Editing a nanobody against a DinB-like protein

The starting design was a nanobody of 113 residues, set against a partly helical surface of a DinB-like domain-containing protein from Bacilli. All structures and binding outcomes here were computed, and none was measured.

Target sequence: MNKKEMLLEECETSLAALLNRINSIPTRKRSLSIEADQRDKNFRDVLMHVCEWQAMLERWYREGMDGDLPAMPAPGYKWRDLALLNQQIWTNYQDVTLHHALKKLKLSHARVIRLIECHTNEELTTKKHFKWTKSSDLYTYFAANTFQHYRWALKACDIIALKIEKNIRMEKVK

Starting nanobody: QVQLQESGGGLVQAGGSLRLSCAASGNIKDFPEIGWYRQAPGKEREFVAAIYFNGDTSYADSVKGRFTISRDNAKNTVYLQMNSLKPEDTAVYYCASGGGLYWGQGTQVTVSS

Predicted structure:
């Protein structure tokens, strides 16, 4: 398999793994927030974080392919401001339900897959091919915001799920 | 489980150089950033430098021009080259990844005057 084919397969398998972990928690417990010293307290927080980064990727792509140099990671933010940006994203989505977050992620995933499919393996993997990706390649931007981010999300959701599972076990003992 | 292991700390004279390494047991490409933080005795942990998925870097103002972060994806390792070291750089240096999900144990850097 070439890198494009591997990218598409990794996106499919990593998204499925993430969704399966969330679905392994009973529906009545899926929206629980955990007590933890971390930004993301529940599955919705993790999913909306991934969705927003994919929205930023789509903006970079759109502006970059139109011939502009997109503001990265976002207008008004430098890469050193990443923690502040991520906290703002978290704040922005507190009213979104888990159900809606799942729908948004699936739709966002489908849009990014269509963008990947529009490029040849050579276009994706040739460094410096597009001005907006600078010294990198398009593959790196897609991979970082799909399967690599889904793997991060799976680990974040596993922490949340383990605490929910402990809560369920303690309820059963009662 | 990602484990991060720092190495390369030690004692050095002011004006000297050290290179820290952060080796990961998992795939560092699964994280949008990996970076270095430091904590001096009696002070809060502070940001030092980070490298992002696209190769972009950022630095704290206090180290800019003296420290250089780099990454070797094949070795799952991030480096911090520290030049022109000052006594105020004395701290335990931590590697961190995954938006703070994973932290190393730290490596001591001591800069004598």
């Amino acid at each position: 398999m070439n890198k494009k084919e591997m990218l598409l397969e990794e996106c499919e398998t990593s998204l499925a793994a993430l969704l399966n972990r969330i679905n392994s928690i009973p529906t009545r417990k899926r929206s629980l927030s955990i007590e933890a010293d971390q930004r993301d307290k529940n599955f919705r927080d993790v999913l909306m974080h991934v969705c927003e980064w994919q929205a930023m990727l789509e903006r970079w792509y759109r502006e970059g392919m139109d011939g502009d140099l997109p503001a990265m990671p976002a207008p008004g933010y430098k890469w050193r401001d990443l923690a502040l940006l991520n906290q703002q994203i978290w704040t922005n989505y507190q009213d979104v339900t888990l159900h809606h977050a799942l729908k948004k992620l699936k739709l966002s995933h489908a849009r990014v897959i269509r963008l990947i499919e529009c490029h040849t393996n050579e276009e994706l993997t040739t460094k410096k091919h597009f001005k907006w990706t600078k010294s990198s390649d398009l593959y790196t931007y897609f991979a970082a915001n799909t399967f690599q981010h889904y793997r991060w999300a799976l680990k974040a959701c596993d922490i949340i799920a383990l605490k929910i599972e402990k809560n369920i076990r303690m309820e059963k003992v009662k | 489980q990602v484990q991060l292991q720092e190495s390369g700390g030690g004692l050095v004279q002011a004006g000297g150089s050290l290179r820290l390494s952060c080796a990961a047991s998992g795939n560092i490409k699964d994280f949008p950033e990996i970076g270095w933080y430091r904590q001096a005795p009696g002070k809060e942990r502070e940001f030092v430098a980070a490298i992002y998925f696209n190769g972009d870097t950022s630095y704290a103002d206090s180290v800019k021009g003296r420290f250089t972060i780099s990454r070797d994806n094949a070795k799952n390792t991030v480096y911090l080259q520290m030049n022109s070291l000052k006594p105020e750089d004395t701290a335990v240096y931590y590697c961190a990844s995954g938006g703070g999900l994973y932290w190393g144990q730290g490596t001591q850097v001591t800069v004598s005057s």

Residues are numbered sequentially along each chain, without an antibody numbering scheme. The nanobody's CDR2 loop gathered around the target's Trp79, Arg80 and Tyr141, while CDR1 touched the target's Leu82, Arg151 and Trp152. CDR3 lay against Trp152 and Ala156 in a target helix. Each mutant was made from the best design so far, called the reference, and compared with it. All edited residues belong to the nanobody.

The first mutant combined Tyr52→Asn, Phe53→Gln and Ser58→Arg in CDR2. Tyr52 had packed on the target's Trp79 and Leu82 and hydrogen-bonded to the Trp79 backbone. Phe53 had nestled among the target's Trp60, Trp79, Tyr141 and Ala144, and Ser58 had touched its Arg80. Predicted binding was much weaker, and no reliable binding arrangement emerged. Polar amides probably replaced the rings poorly on this hydrophobic patch, and the new arginine may have repelled Arg80.

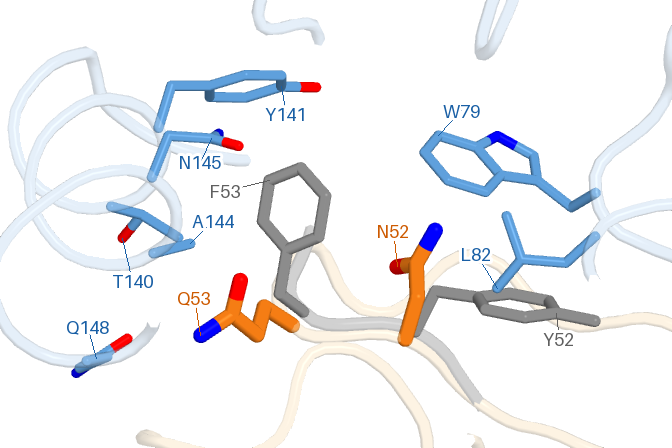
Phe53→Gln and Tyr52→Asn are overlaid on the reference pose near target Trp79, Leu82 and Tyr141, with old side chains gray, new ones orange and target residues blue. Here and below, any dashes link polar atoms that lie close in one sampled model; the text goes by what most predictions agree on, which may be fewer bonds.

Pro32→Phe in CDR1 and Gly99→Glu in CDR3 replaced residues that had no steady contact with the target. The mutant was predicted to bind much more strongly and became the reference. Phe32 packed on the target's Trp53, Trp79, Leu82 and Ala144, while Glu99 formed a salt bridge with its Arg39 and hydrogen bonds to its His49 and Asn86. A ring against hydrophobic surface and a carboxylate among polar partners both plausibly helped, although their shares could not be separated.

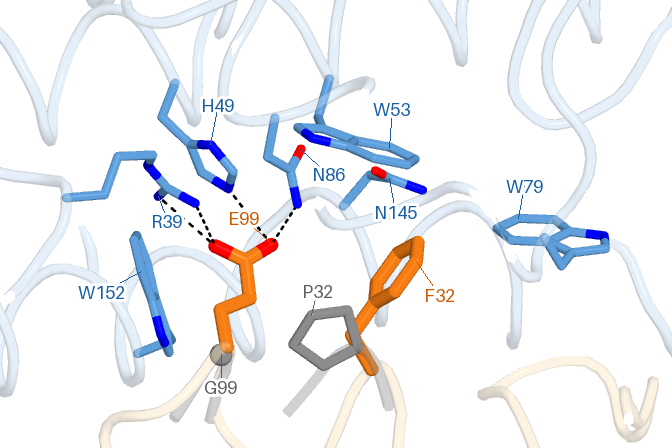
Pro32→Phe and Gly99→Glu are shown with target Arg39, His49, Trp53, Trp79 and Asn86.

Ile28→Leu altered another CDR1 residue without a steady target contact. Predicted binding was essentially unchanged, and the reference stayed. Leucine made no lasting contact either, so the target probably had little opportunity to distinguish the two isomers.

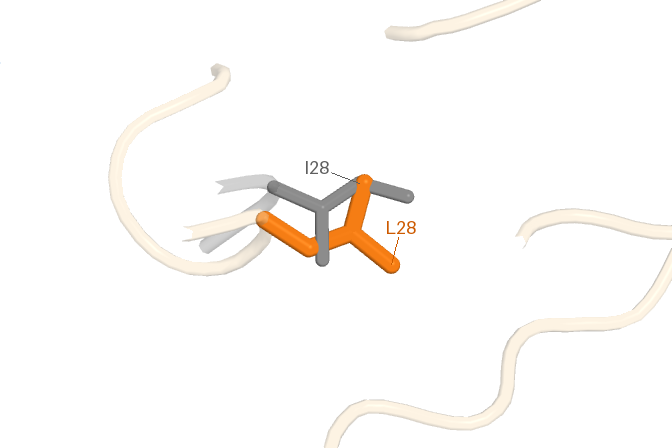
Ile28→Leu is shown, with no target residue close enough to draw.

Tyr52→Asp and Phe53→Tyr changed the rings that flanked the target's Trp79, with Phe53 now also touching its Thr140. The pair made predicted binding much weaker and left the nanobody without a dependable pose. Aspartate would have brought charge to a hydrophobic contact, and tyrosine's hydroxyl may have lacked room or a partner.

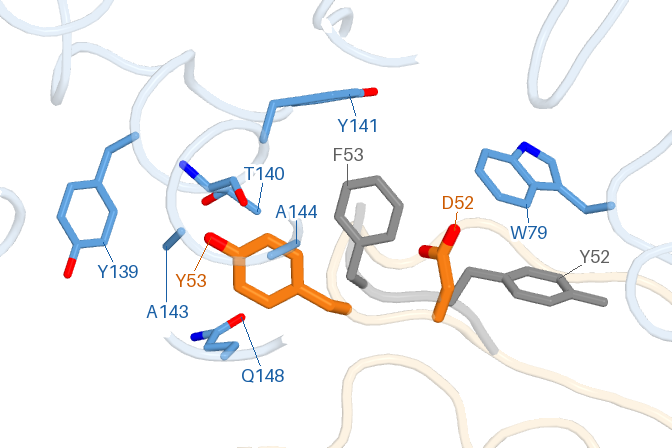
Phe53→Tyr and Tyr52→Asp are overlaid on the reference pose near target Trp79, Thr140, Tyr141 and Ala144.

Tyr52→Thr and Phe53→Val replaced the same rings, joined by Leu101→Ile, where leucine had rested on the target's Trp152 and Ala156. Binding was predicted to be far weaker, and the mutant could not be placed with confidence. Short, branched side chains probably could not cover the surface that the rings had covered.

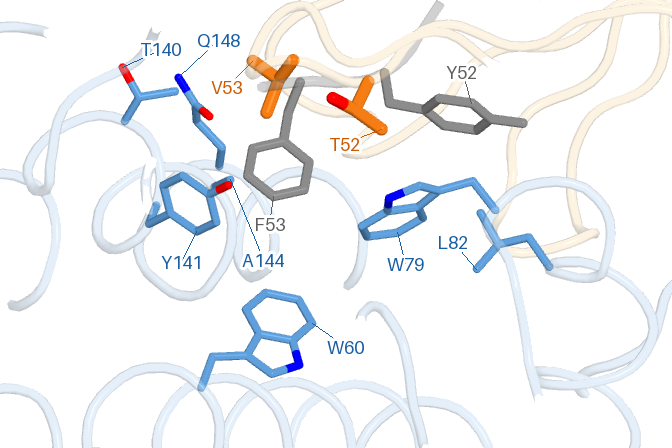
Phe53→Val and Tyr52→Thr are shown with target Trp60, Trp79, Leu82 and Tyr141.

Tyr52→Arg changed only the residue that had bridged the target's Trp79 and Leu82. Predicted binding weakened sharply. Arginine preserved the backbone hydrogen bond and packing at Trp79 but missed Leu82, and the nanobody's Glu99 lost its bond to the target's His49. The hydrogen bond at position 52 thus appeared insufficient without tyrosine's particular shape and uncharged surface.

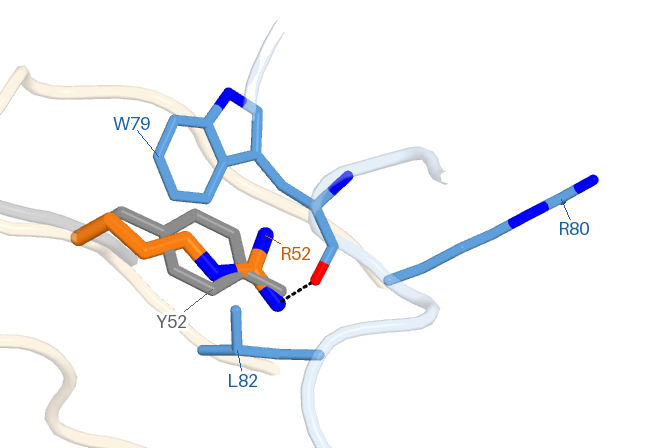
Tyr52→Arg is shown with target Trp79, Arg80 and Leu82.

Phe32→Tyr, Phe53→Met and Leu101→Lys altered hydrophobic contacts in every CDR, around the target's Trp53, Trp60 and Trp152 respectively. The prediction was for much weaker binding, with no trustworthy pose. A buried hydroxyl, a lost ring or a charge placed on nonpolar surface could each have been responsible.

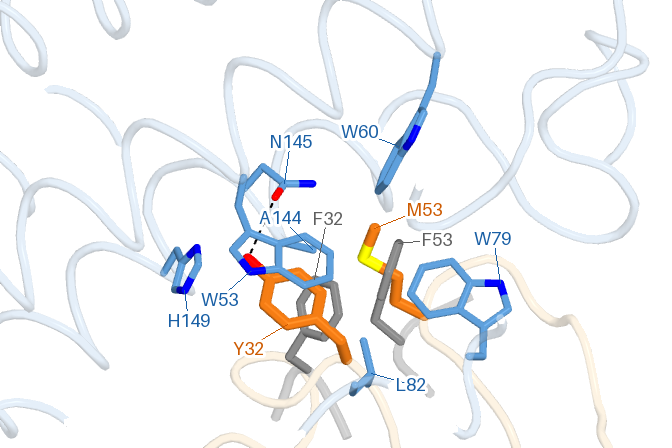
Phe53→Met and Phe32→Tyr are shown with target Trp53, Trp60, Trp79 and Ala144.

Asp30→Thr came with Ser58→Tyr. Asp30 had hydrogen-bonded to the target's Gln148 and formed a salt bridge with its Arg151, while Ser58 had lain against its Arg80. Predicted binding fell steeply. Thr30 kept the Gln148 bond but lost the salt bridge, and Tyr58 packed on target Trp79 and Arg80. The nanobody's Asp61 lost its own salt bridge to Arg80, and contacts made by its Phe32 and Glu99 also slipped. The extra packing probably did not repay these losses.

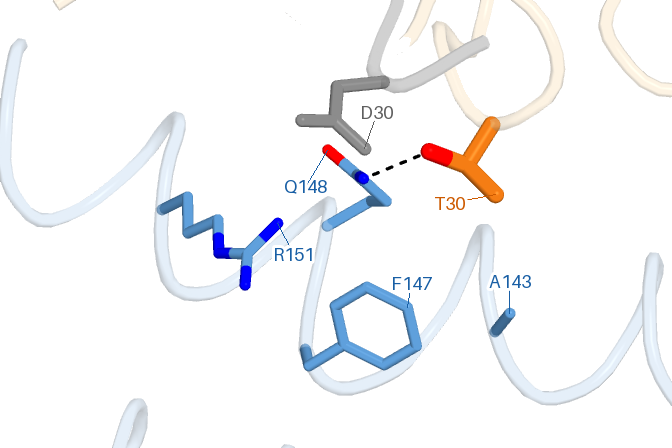
Asp30→Thr is shown with target Gln148 and Arg151.

Asn54→Ile, Asp56→Ser and Gly98→Thr changed residues that had hydrogen-bonded to the target's Tyr141, Trp79 and Trp152 respectively, the glycine through its backbone. Much weaker binding was predicted, and the pose was too uncertain to read. Isoleucine's side chain could not have supplied asparagine's bond, and threonine may have crowded the CDR3 backbone, but no edit was isolated.

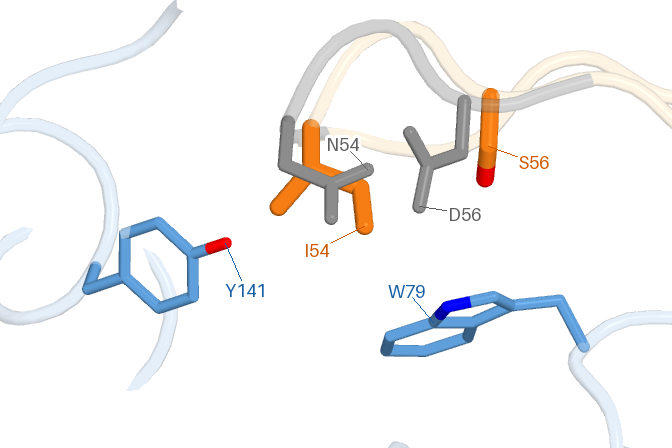
Asn54→Ile and Asp56→Ser are shown with target Trp79 and Tyr141.

Phe32→Lys, Tyr52→Trp and Asp56→Gln replaced residues that had all touched the target's Trp79, the rings also reaching its Leu82. This mutant had far weaker predicted binding. Lys32 packed on the target's Trp53 and His149 and hydrogen-bonded to its Asn145 and Ala144 backbone. Trp52 kept the packing but lost the backbone bond, whereas Gln56 kept its bond but lost the packing. Lysine's new hydrogen bonds may not have covered the cost of burying a charge.

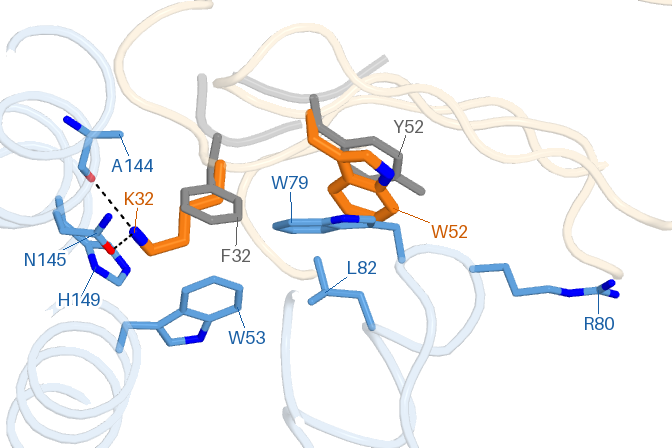
Phe32→Lys and Tyr52→Trp are shown with target Trp53, Trp79, Leu82 and Asn145.

Ile28→Leu returned alongside Glu33→Asp and Asp56→Glu. Glu33 had touched the target's Leu82, and Asp56 had packed on and hydrogen-bonded to its Trp79. Predicted binding was stronger, and all three edits entered the reference. Leu28 still made no steady contact, Asp33 stayed on Leu82, and Glu56 traded the hydrogen bond for a salt bridge with the target's Lys134. The nanobody's Leu101 reached target Ile159, while its Glu99 lost the bridge to target Arg39. Glutamate's longer reach at position 56 was a plausible cause of the gain, though it was not tested alone.

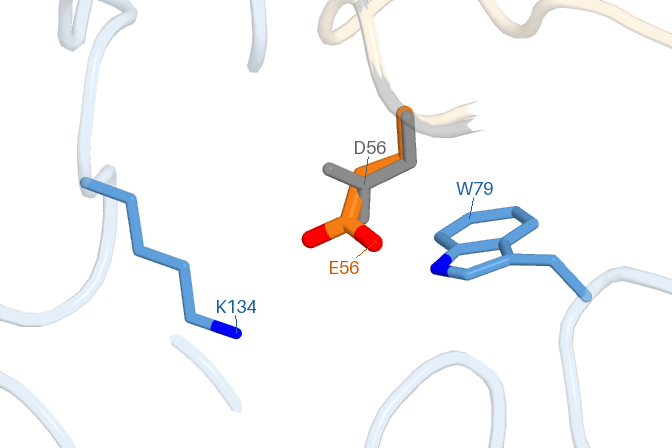
Asp56→Glu is shown with target Trp79 and Lys134.

Asp33→Asn and Tyr52→Ile, both at the target's Leu82, were combined with Leu101→Phe, where leucine had touched its Lys155, Ala156 and Ile159. The result was weaker predicted binding. Asn33 stayed on Leu82, but Ile52 retained only packing on target Trp79. Phe101 spread to the target's Gln38, Asp40, Val46 and Trp152, while the nanobody's Gly98 and Glu99 lost bonds to target Trp152 and Asn86. The larger ring may have displaced CDR3, or the missing tyrosine may have outweighed any gain.

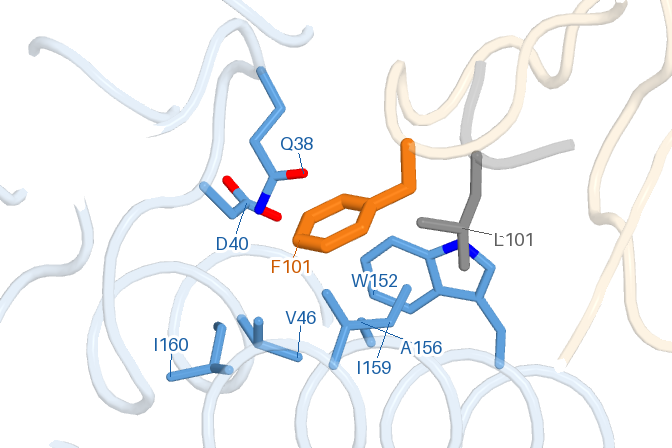
Leu101→Phe is shown with target Gln38, Val46, Trp152, Ala156 and Ile159.

Thr57→Ile changed a CDR2 residue that had no steady contact with the target. Binding was predicted to be stronger, and this mutant became the reference. Ile57 had no steady contact either, so the contacts did not explain the gain. An effect on the shape of the loop was possible.

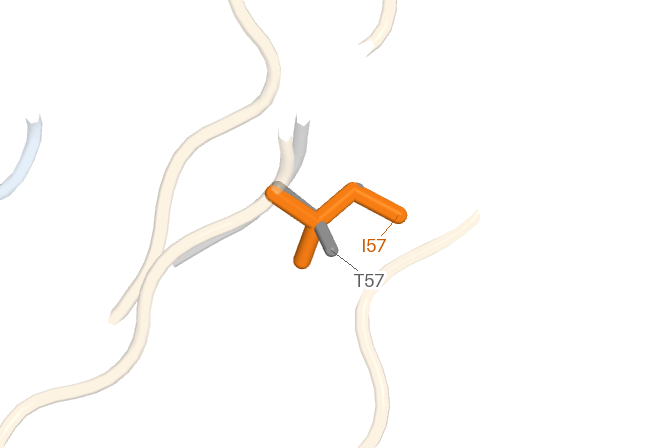
Thr57→Ile is shown, with no target residue near enough to draw.

Glu56→Val was paired with Tyr59→Trp. Glu56 had packed on the target's Trp79 and paired with its Lys134, and Tyr59 had made a backbone hydrogen bond to its Arg80. Predicted binding became much weaker. Val56 kept the packing but could not form the salt bridge, and Trp59 only grazed Arg80. Losing these polar links probably loosened CDR2.

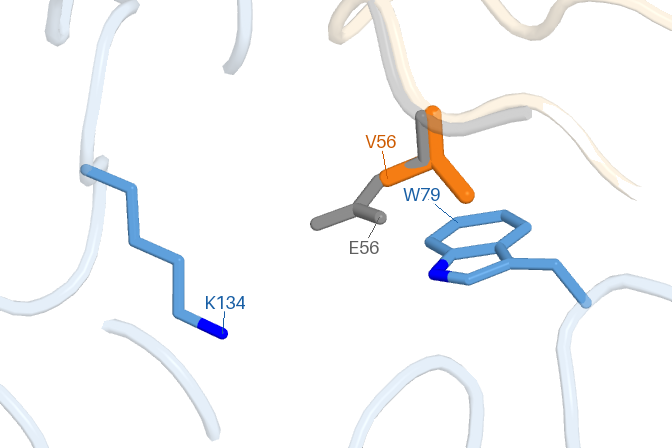
Glu56→Val is shown with target Trp79 and Lys134.

Ser58→Val and Gly98→Pro replaced the serine beside the target's Arg80 and the glycine bonded to its Trp152. Here the predicted binding was far weaker. Val58 added packing on target Trp79, and Pro98 packed on Trp152 while keeping the backbone bond. However, CDR1 lost contacts with the target's Gln148, Trp53 and Leu82, suggesting that added bulk or stiffness had shifted the nanobody.

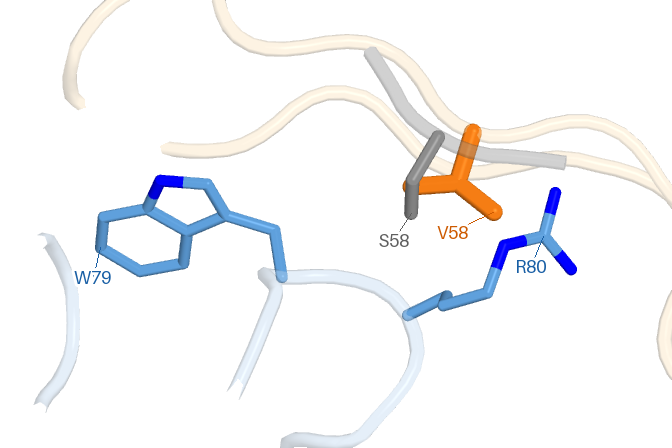
Ser58→Val is shown with target Trp79 and Arg80.

The best design overall was the Thr57→Ile mutant, which also carried Ile28→Leu, Pro32→Phe, Glu33→Asp, Asp56→Glu and Gly99→Glu. Its interface was modelled with confidence, and its predicted binding was much stronger than that of the start.

Final nanobody: QVQLQESGGGLVQAGGSLRLSCAASGNLKDFFDIGWYRQAPGKEREFVAAIYFNGEISYADSVKGRFTISRDNAKNTVYLQMNSLKPEDTAVYYCASGEGLYWGQGTQVTVSS

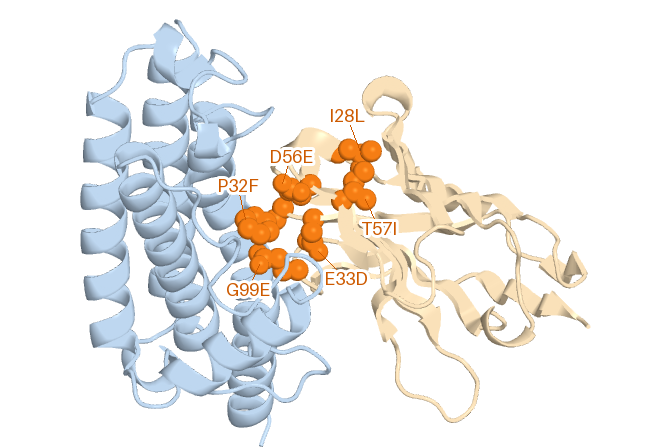
The final complex shows the target in pale blue, the nanobody in pale orange and side chains changed from the start as orange spheres.

Against this target, the predictions favored a hydrophobic, aromatic core: the nanobody's Phe32 against target Trp53, Ala144 and His149, its Tyr52 on target Trp79 and Leu82, and its Phe53 among target Trp60, Trp79, Tyr141 and Ala144. Leu101 added aliphatic packing along the target helix from Trp152 to Ile159.

Around that core, they favored polar side chains with matching partners: Glu99 for the target's His49, Asn86 and His149, Glu56 for its Lys134, Asp30 for its Gln148, Asn54 for its Tyr141 and Asp61 for its Arg80. Isoleucine was preferred to threonine at nanobody position 57, for reasons that remained unclear.

The predictions argued against replacing the core rings, introducing positive charge among them, or enlarging the nanobody's Ser58 and Gly98, although most of that evidence came from combined edits. Added packing was not favored when it came at the expense of established contacts elsewhere.